# Designing a minibinder against a DUF7344 domain

The surface our binder covers is a largely hydrophobic patch, formed by helices near both ends of the target chain and by its C-terminal loop, with charged residues around the rim. The target is a DUF7344 domain-containing protein from Halobacteria, and the 92-residue binder meets it mainly through helices 3 and 4.

Target sequence: MGEETTADRLFDALTDVHRRRLLFALIDHNPQDVSELPDVPWTLSESEAVLTSKHHVHLPKLADYGLIEWERDEQIVTKGPRFDEIEPILQLLDDHRDELPVRMV

Starting binder: MSTEELFNLFIRKYLKGDKEAVEIVRKSWKEVEEDNPDLMNSPELAEVLQVVLKMAESGASKISPISSVVVFRLLVSVLLGEFIRKELEELQ

All structures and outcomes here are computed predictions, and none comes from an assay. Mutations are always in the binder, and each variant is built on and compared with the current lead, initially the starting binder.

## 1. V70F

Carrying V70F, the binder is predicted to bind far worse than the current lead. On helix 4, valine sits among target A7, L10, F11 and I89. Phenylalanine reaches L14 but leaves A7, while binder I66 and S67 lose their contacts. The ring probably demands more room than this site offers.

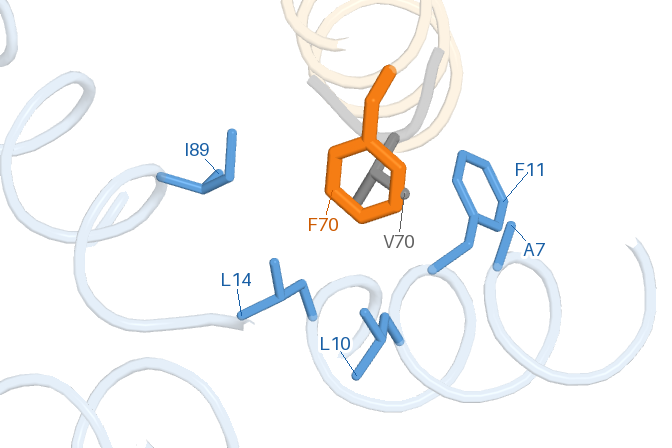
V70F beside target A7, L10, F11, L14 and I89, with the old side chain gray, the new one orange and target residues blue. The close-ups each come from a single predicted structure, whose polar contacts are dashed; the text follows the consensus of the predictions, so the two can differ.

## 2. K54R

After K54R, the binder is expected to bind as before. Arginine on helix 3 keeps lysine's salt bridge to target E99, though with less packing. Either positive side chain seems to serve, and the lead keeps lysine.

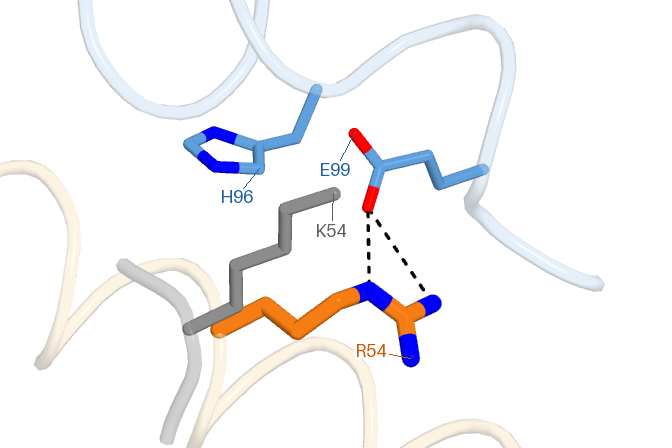
K54R with target H96 and E99.

## 3. Y14F

If we introduce Y14F, we see far looser predicted binding. Binder Y14, on helix 1, has no steady target contact, yet without its hydroxyl the binder cannot be placed reliably. Contacts do not explain this; the hydroxyl may support the binder's own fold.

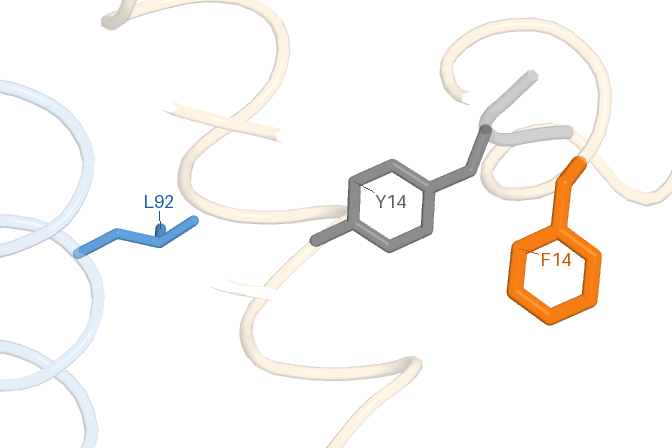
Y14F near target L92, with the variant laid onto the earlier design's pose.

## 4. K54I and L74F

Carrying K54I and L74F, the binder is expected to bind like the current lead. Isoleucine gives up the salt bridge to target E99. On helix 4, phenylalanine keeps leucine's contacts with target L14 and M104 and adds R20 and L93. A gain could be masking a loss, and neither mutation is retained.

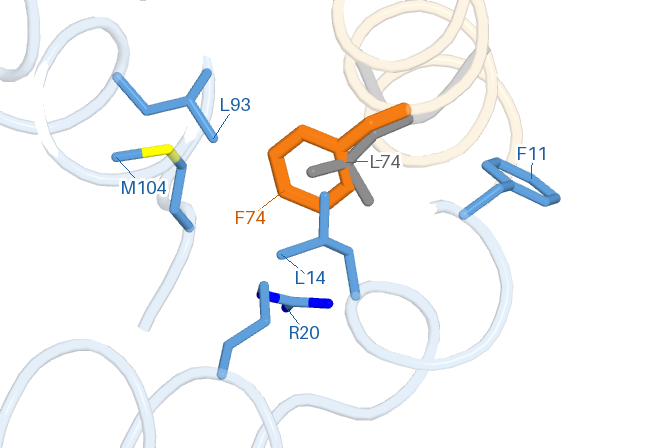
L74F among target F11, L14, R20, L93 and M104.

## 5. L74V

After L74V, the binder is predicted to bind tighter, and this variant becomes the current lead. Valine keeps target L14 and exchanges M104 for F11, while binder E82 gains a hydrogen bond to the backbone of target R103. The branched side chain may seat helix 4 better. Size alone is a doubtful explanation, since the phenylalanine variant held its ground.

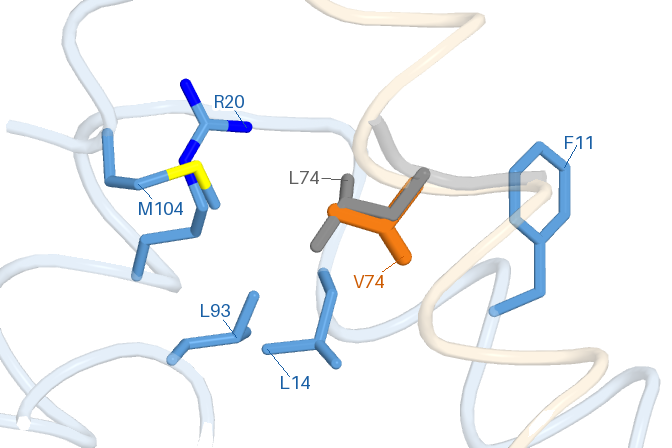
L74V among target F11, L14, R20, L93 and M104.

## 6. R73Q and L75V

If we introduce R73Q and L75V, we see steady predicted binding. Glutamine still lies against target F11 but loses the salt bridge to D8. Valine keeps target L100 and withdraws from L93 and M104. These lost helix 4 contacts appear dispensable here, but the lead stays unchanged.

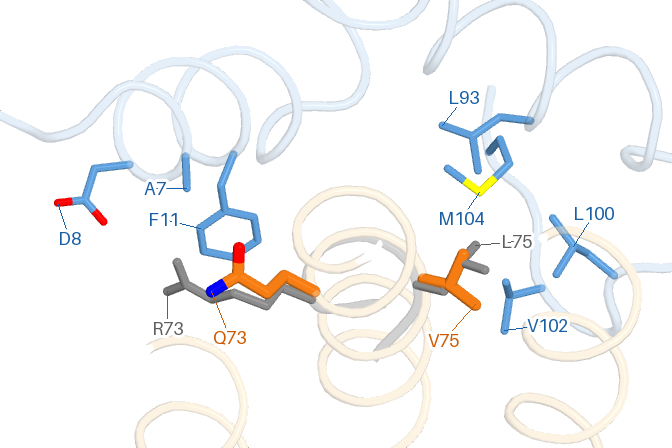
R73Q and L75V with target A7, D8, F11, L93, L100, V102 and M104.

## 7. E20R

Carrying E20R, the binder is predicted to match the current lead. The helix 2 glutamate only grazes target T5, whereas arginine forms a salt bridge with target E3. Such peripheral pairs often add little because water competes for both charges. The mutation is not kept.

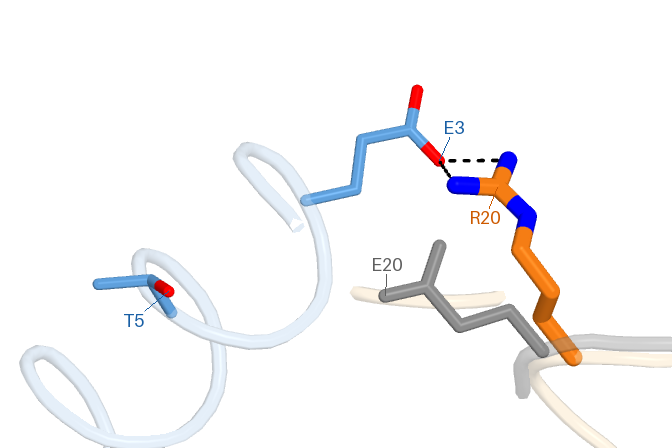
E20R with target E3 and T5.

## 8. V48A and V78E

After V48A and V78E, the binder is expected to bind more loosely. Alanine on helix 3 still touches target P101, though binder E47 no longer does. On helix 4, glutamate keeps target V102 and trades M104 for a salt bridge with R20. Less hydrophobic packing could be the cost, but this pair cannot tell us which mutation is responsible.

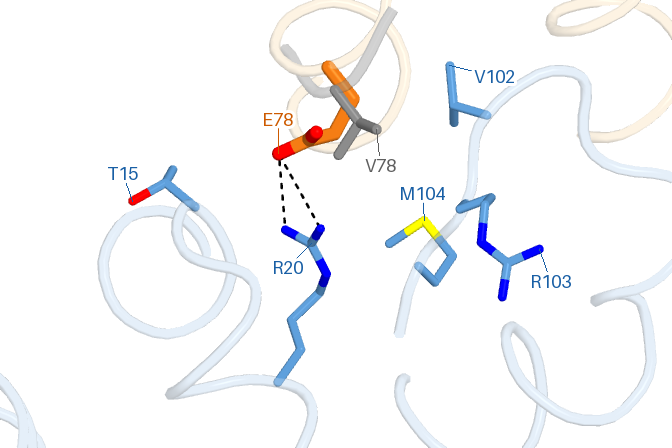
V78E with target T15, R20, V102, R103 and M104.

## 9. E82L

If we introduce E82L, predicted binding holds steady. Leucine on helix 4 cannot make glutamate's hydrogen bond to the backbone of target R103, and it only brushes V102. That bond is therefore unlikely to explain the benefit of L74V by itself. The lead keeps E82.

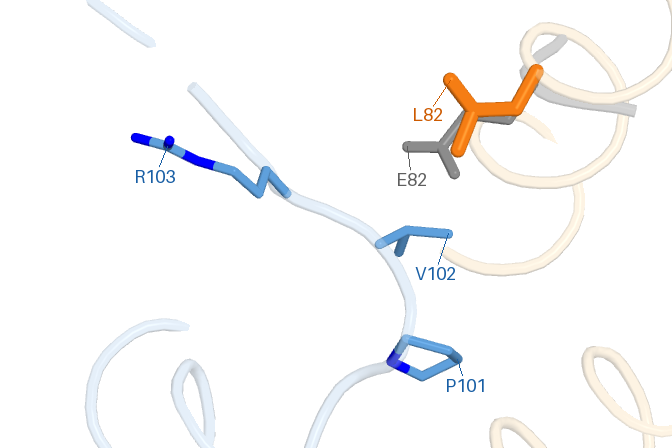
E82L with target P101, V102 and R103.

## 10. I66D and S67D

Carrying I66D and S67D, the binder is expected to bind like the current lead. Contact between position 66 and target A7 fades, while position 67 stays against I89. This end of helix 4 tolerates charge, perhaps because it remains partly exposed to water. Neither aspartate is retained.

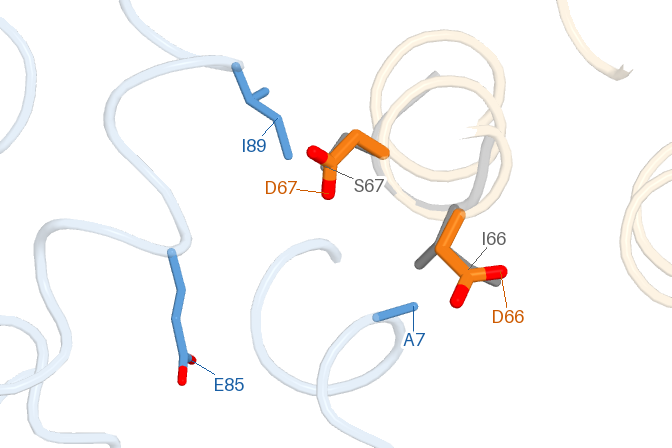
I66D and S67D with target A7, E85 and I89.

## 11. E47F and V74W

After E47F and V74W, the binder is predicted to bind far more loosely. In the lead, E47 on helix 3 rests against target P101, and V74 against F11 and L14. The variant has no dependable placement, so we cannot read its contacts. Tryptophan may overfill its site, but E47F could also be responsible.

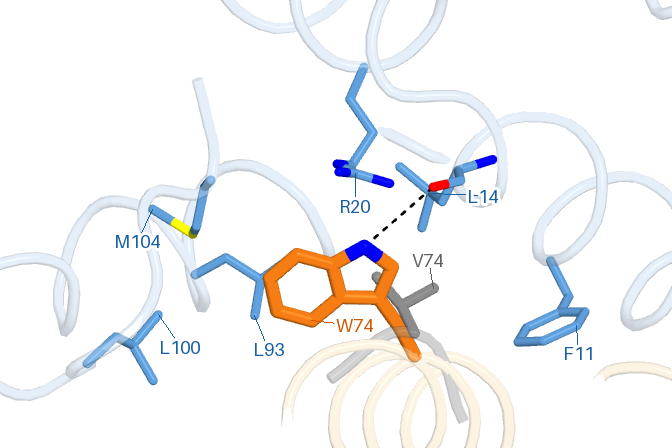
V74W among target F11, L14, R20, L93, L100 and M104.

## 12. V78W

If we introduce V78W, we see far looser predicted binding. Tryptophan keeps valine's contacts with target V102 and M104, reaches R20 and hydrogen-bonds to the backbone of L14. However, binder M55, L75 and E82 all lose packing. The large ring plausibly disturbs the surrounding fit, outweighing its own gains.

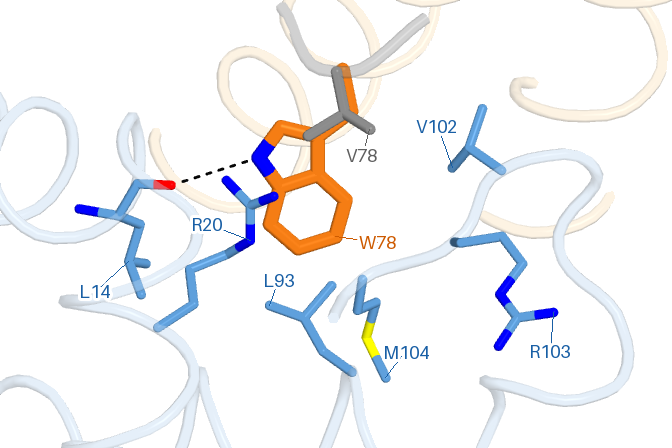
V78W among target L14, R20, L93, V102, R103 and M104.

## 13. M55Y

Carrying M55Y, the binder is predicted to bind like the current lead. On helix 3, tyrosine covers target L92, L93, H96 and L100 as methionine does, and adds a hydrogen bond to the H96 backbone. Meanwhile, binder E47 and V48 leave target P101. Gains and losses may cancel, and the lead keeps methionine.

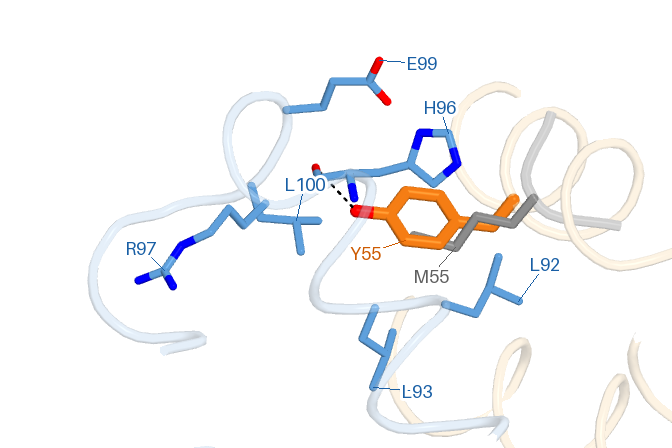
M55Y with target L92, L93, H96, R97, E99 and L100.

## 14. M55L and S77H

After M55L and S77H, the binder is expected to bind tighter, and both mutations enter the current lead. Leucine keeps target L92 and H96 but releases L93 and L100. On helix 4, histidine retains serine's contact with target F11 and extends to T15, hydrogen-bonding to its backbone. That added reach is an appealing explanation, but neither mutation is tested alone.

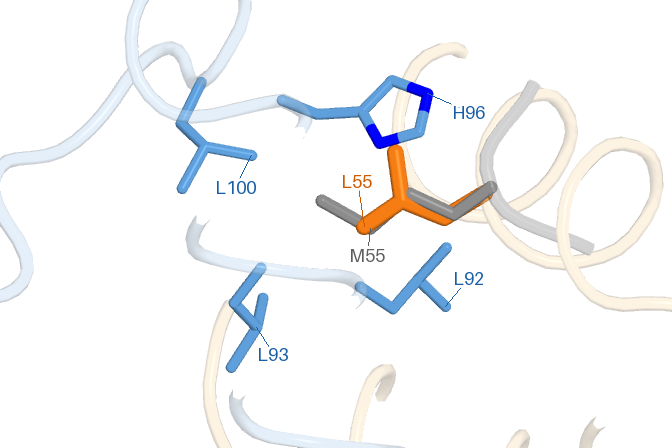
M55L with target L92, L93, H96 and L100.

## 15. I66F and L75F

If we introduce I66F and L75F, predicted binding becomes far looser. In the lead, I66 meets target A7, while L75 only skims L93, L100, V102 and M104. With both rings present, the binder's position is uncertain. Crowding is possible at either site, since light contact need not mean spare room.

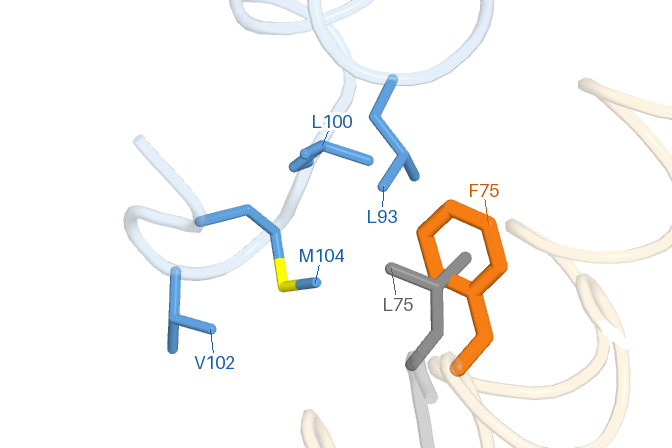
L75F with target L93, L100, V102 and M104.

## 16. R73Y and V74L

Carrying R73Y and V74L, the binder is expected to bind far worse than the current lead. Tyrosine keeps target F11 but loses the D8 salt bridge. Leucine swaps F11 for M104, and binder E82 loses its hydrogen bond to target R103. Undoing L74V probably contributes, as may tyrosine's bulk; the R73Q variant lost the same salt bridge without apparent cost.

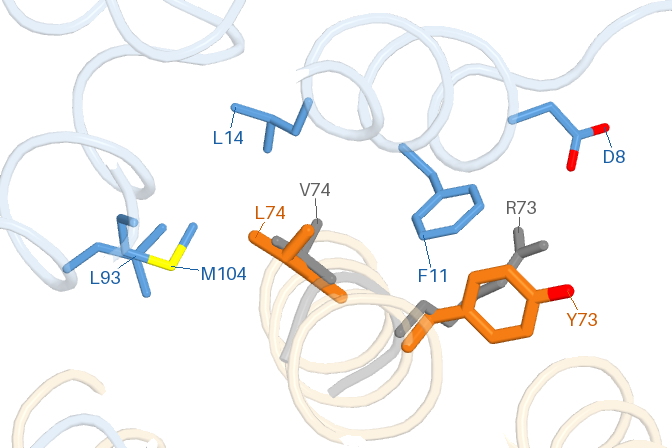
R73Y and V74L with target D8, F11, L14, L93 and M104.

## 17. V51S

After V51S, the binder is predicted to bind as before. Serine on helix 3 touches target P101 just as valine does, suggesting that this position need not be hydrophobic. The lead keeps valine.

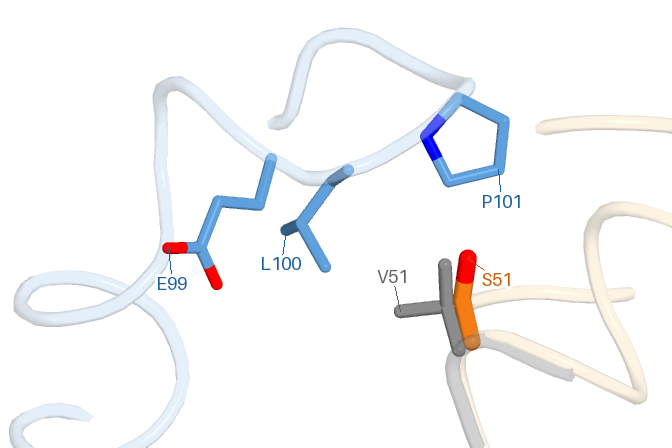
V51S with target E99, L100 and P101.

## 18. V48A

If we introduce V48A alone, we see looser predicted binding. Alanine still meets target P101, but binder E47 leaves that proline, K54 loses its salt bridge to target E99, and E82 loses packing against V102. Valine may brace the binder against this loop. Its loss could also account for the result of variant 8, leaving the effect of V78E unresolved.

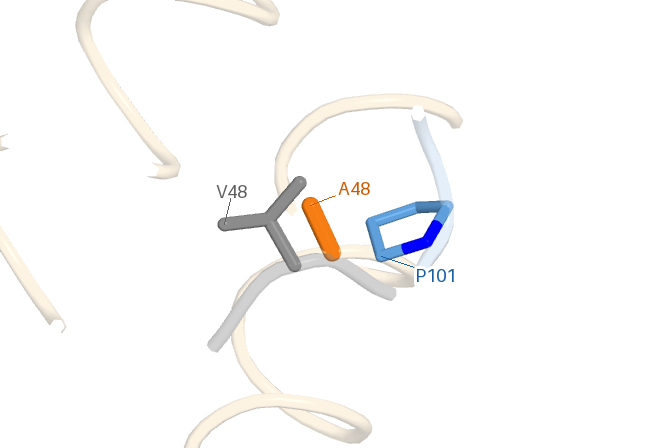
V48A with target P101.

## What this target wants

The best design carries M55L, L74V and S77H. It has a confidently modelled interface and is predicted to bind better than the starting binder.

Final binder: MSTEELFNLFIRKYLKGDKEAVEIVRKSWKEVEEDNPDLMNSPELAEVLQVVLKLAESGASKISPISSVVVFRVLVHVLLGEFIRKELEELQ

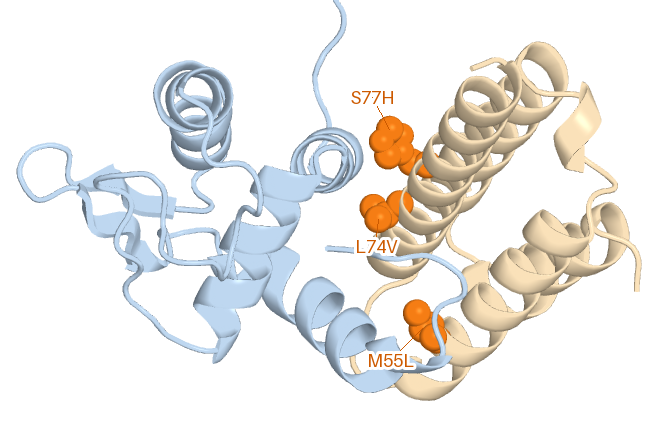
The final complex, with the target pale blue, the binder pale orange and side chains that differ from the start as orange spheres.

The predictions favor compact hydrophobic side chains along helix 4: binder V70 against target A7, L10 and I89, V74 against F11 and L14, and V78 against V102. On helix 3, they favor valine over alanine at position 48, beside target P101. They also favor, as a pair, binder L55 against target L92 and H96 and binder H77 reaching target T15.

Binder positions 51, 54 and 82 accept some substitution, as do 66 and 67 when both become aspartate, and adding a salt bridge at the rim brings no predicted gain.

The predictions argue against phenylalanine at binder position 70, tryptophan at 78 and removing the hydroxyl of binder Y14. They also disfavor E47F with V74W, I66F with L75F, and R73Y with V74L, although individual blame is uncertain. On this surface, the fit of neighboring side chains appears to matter more than how far any one of them reaches.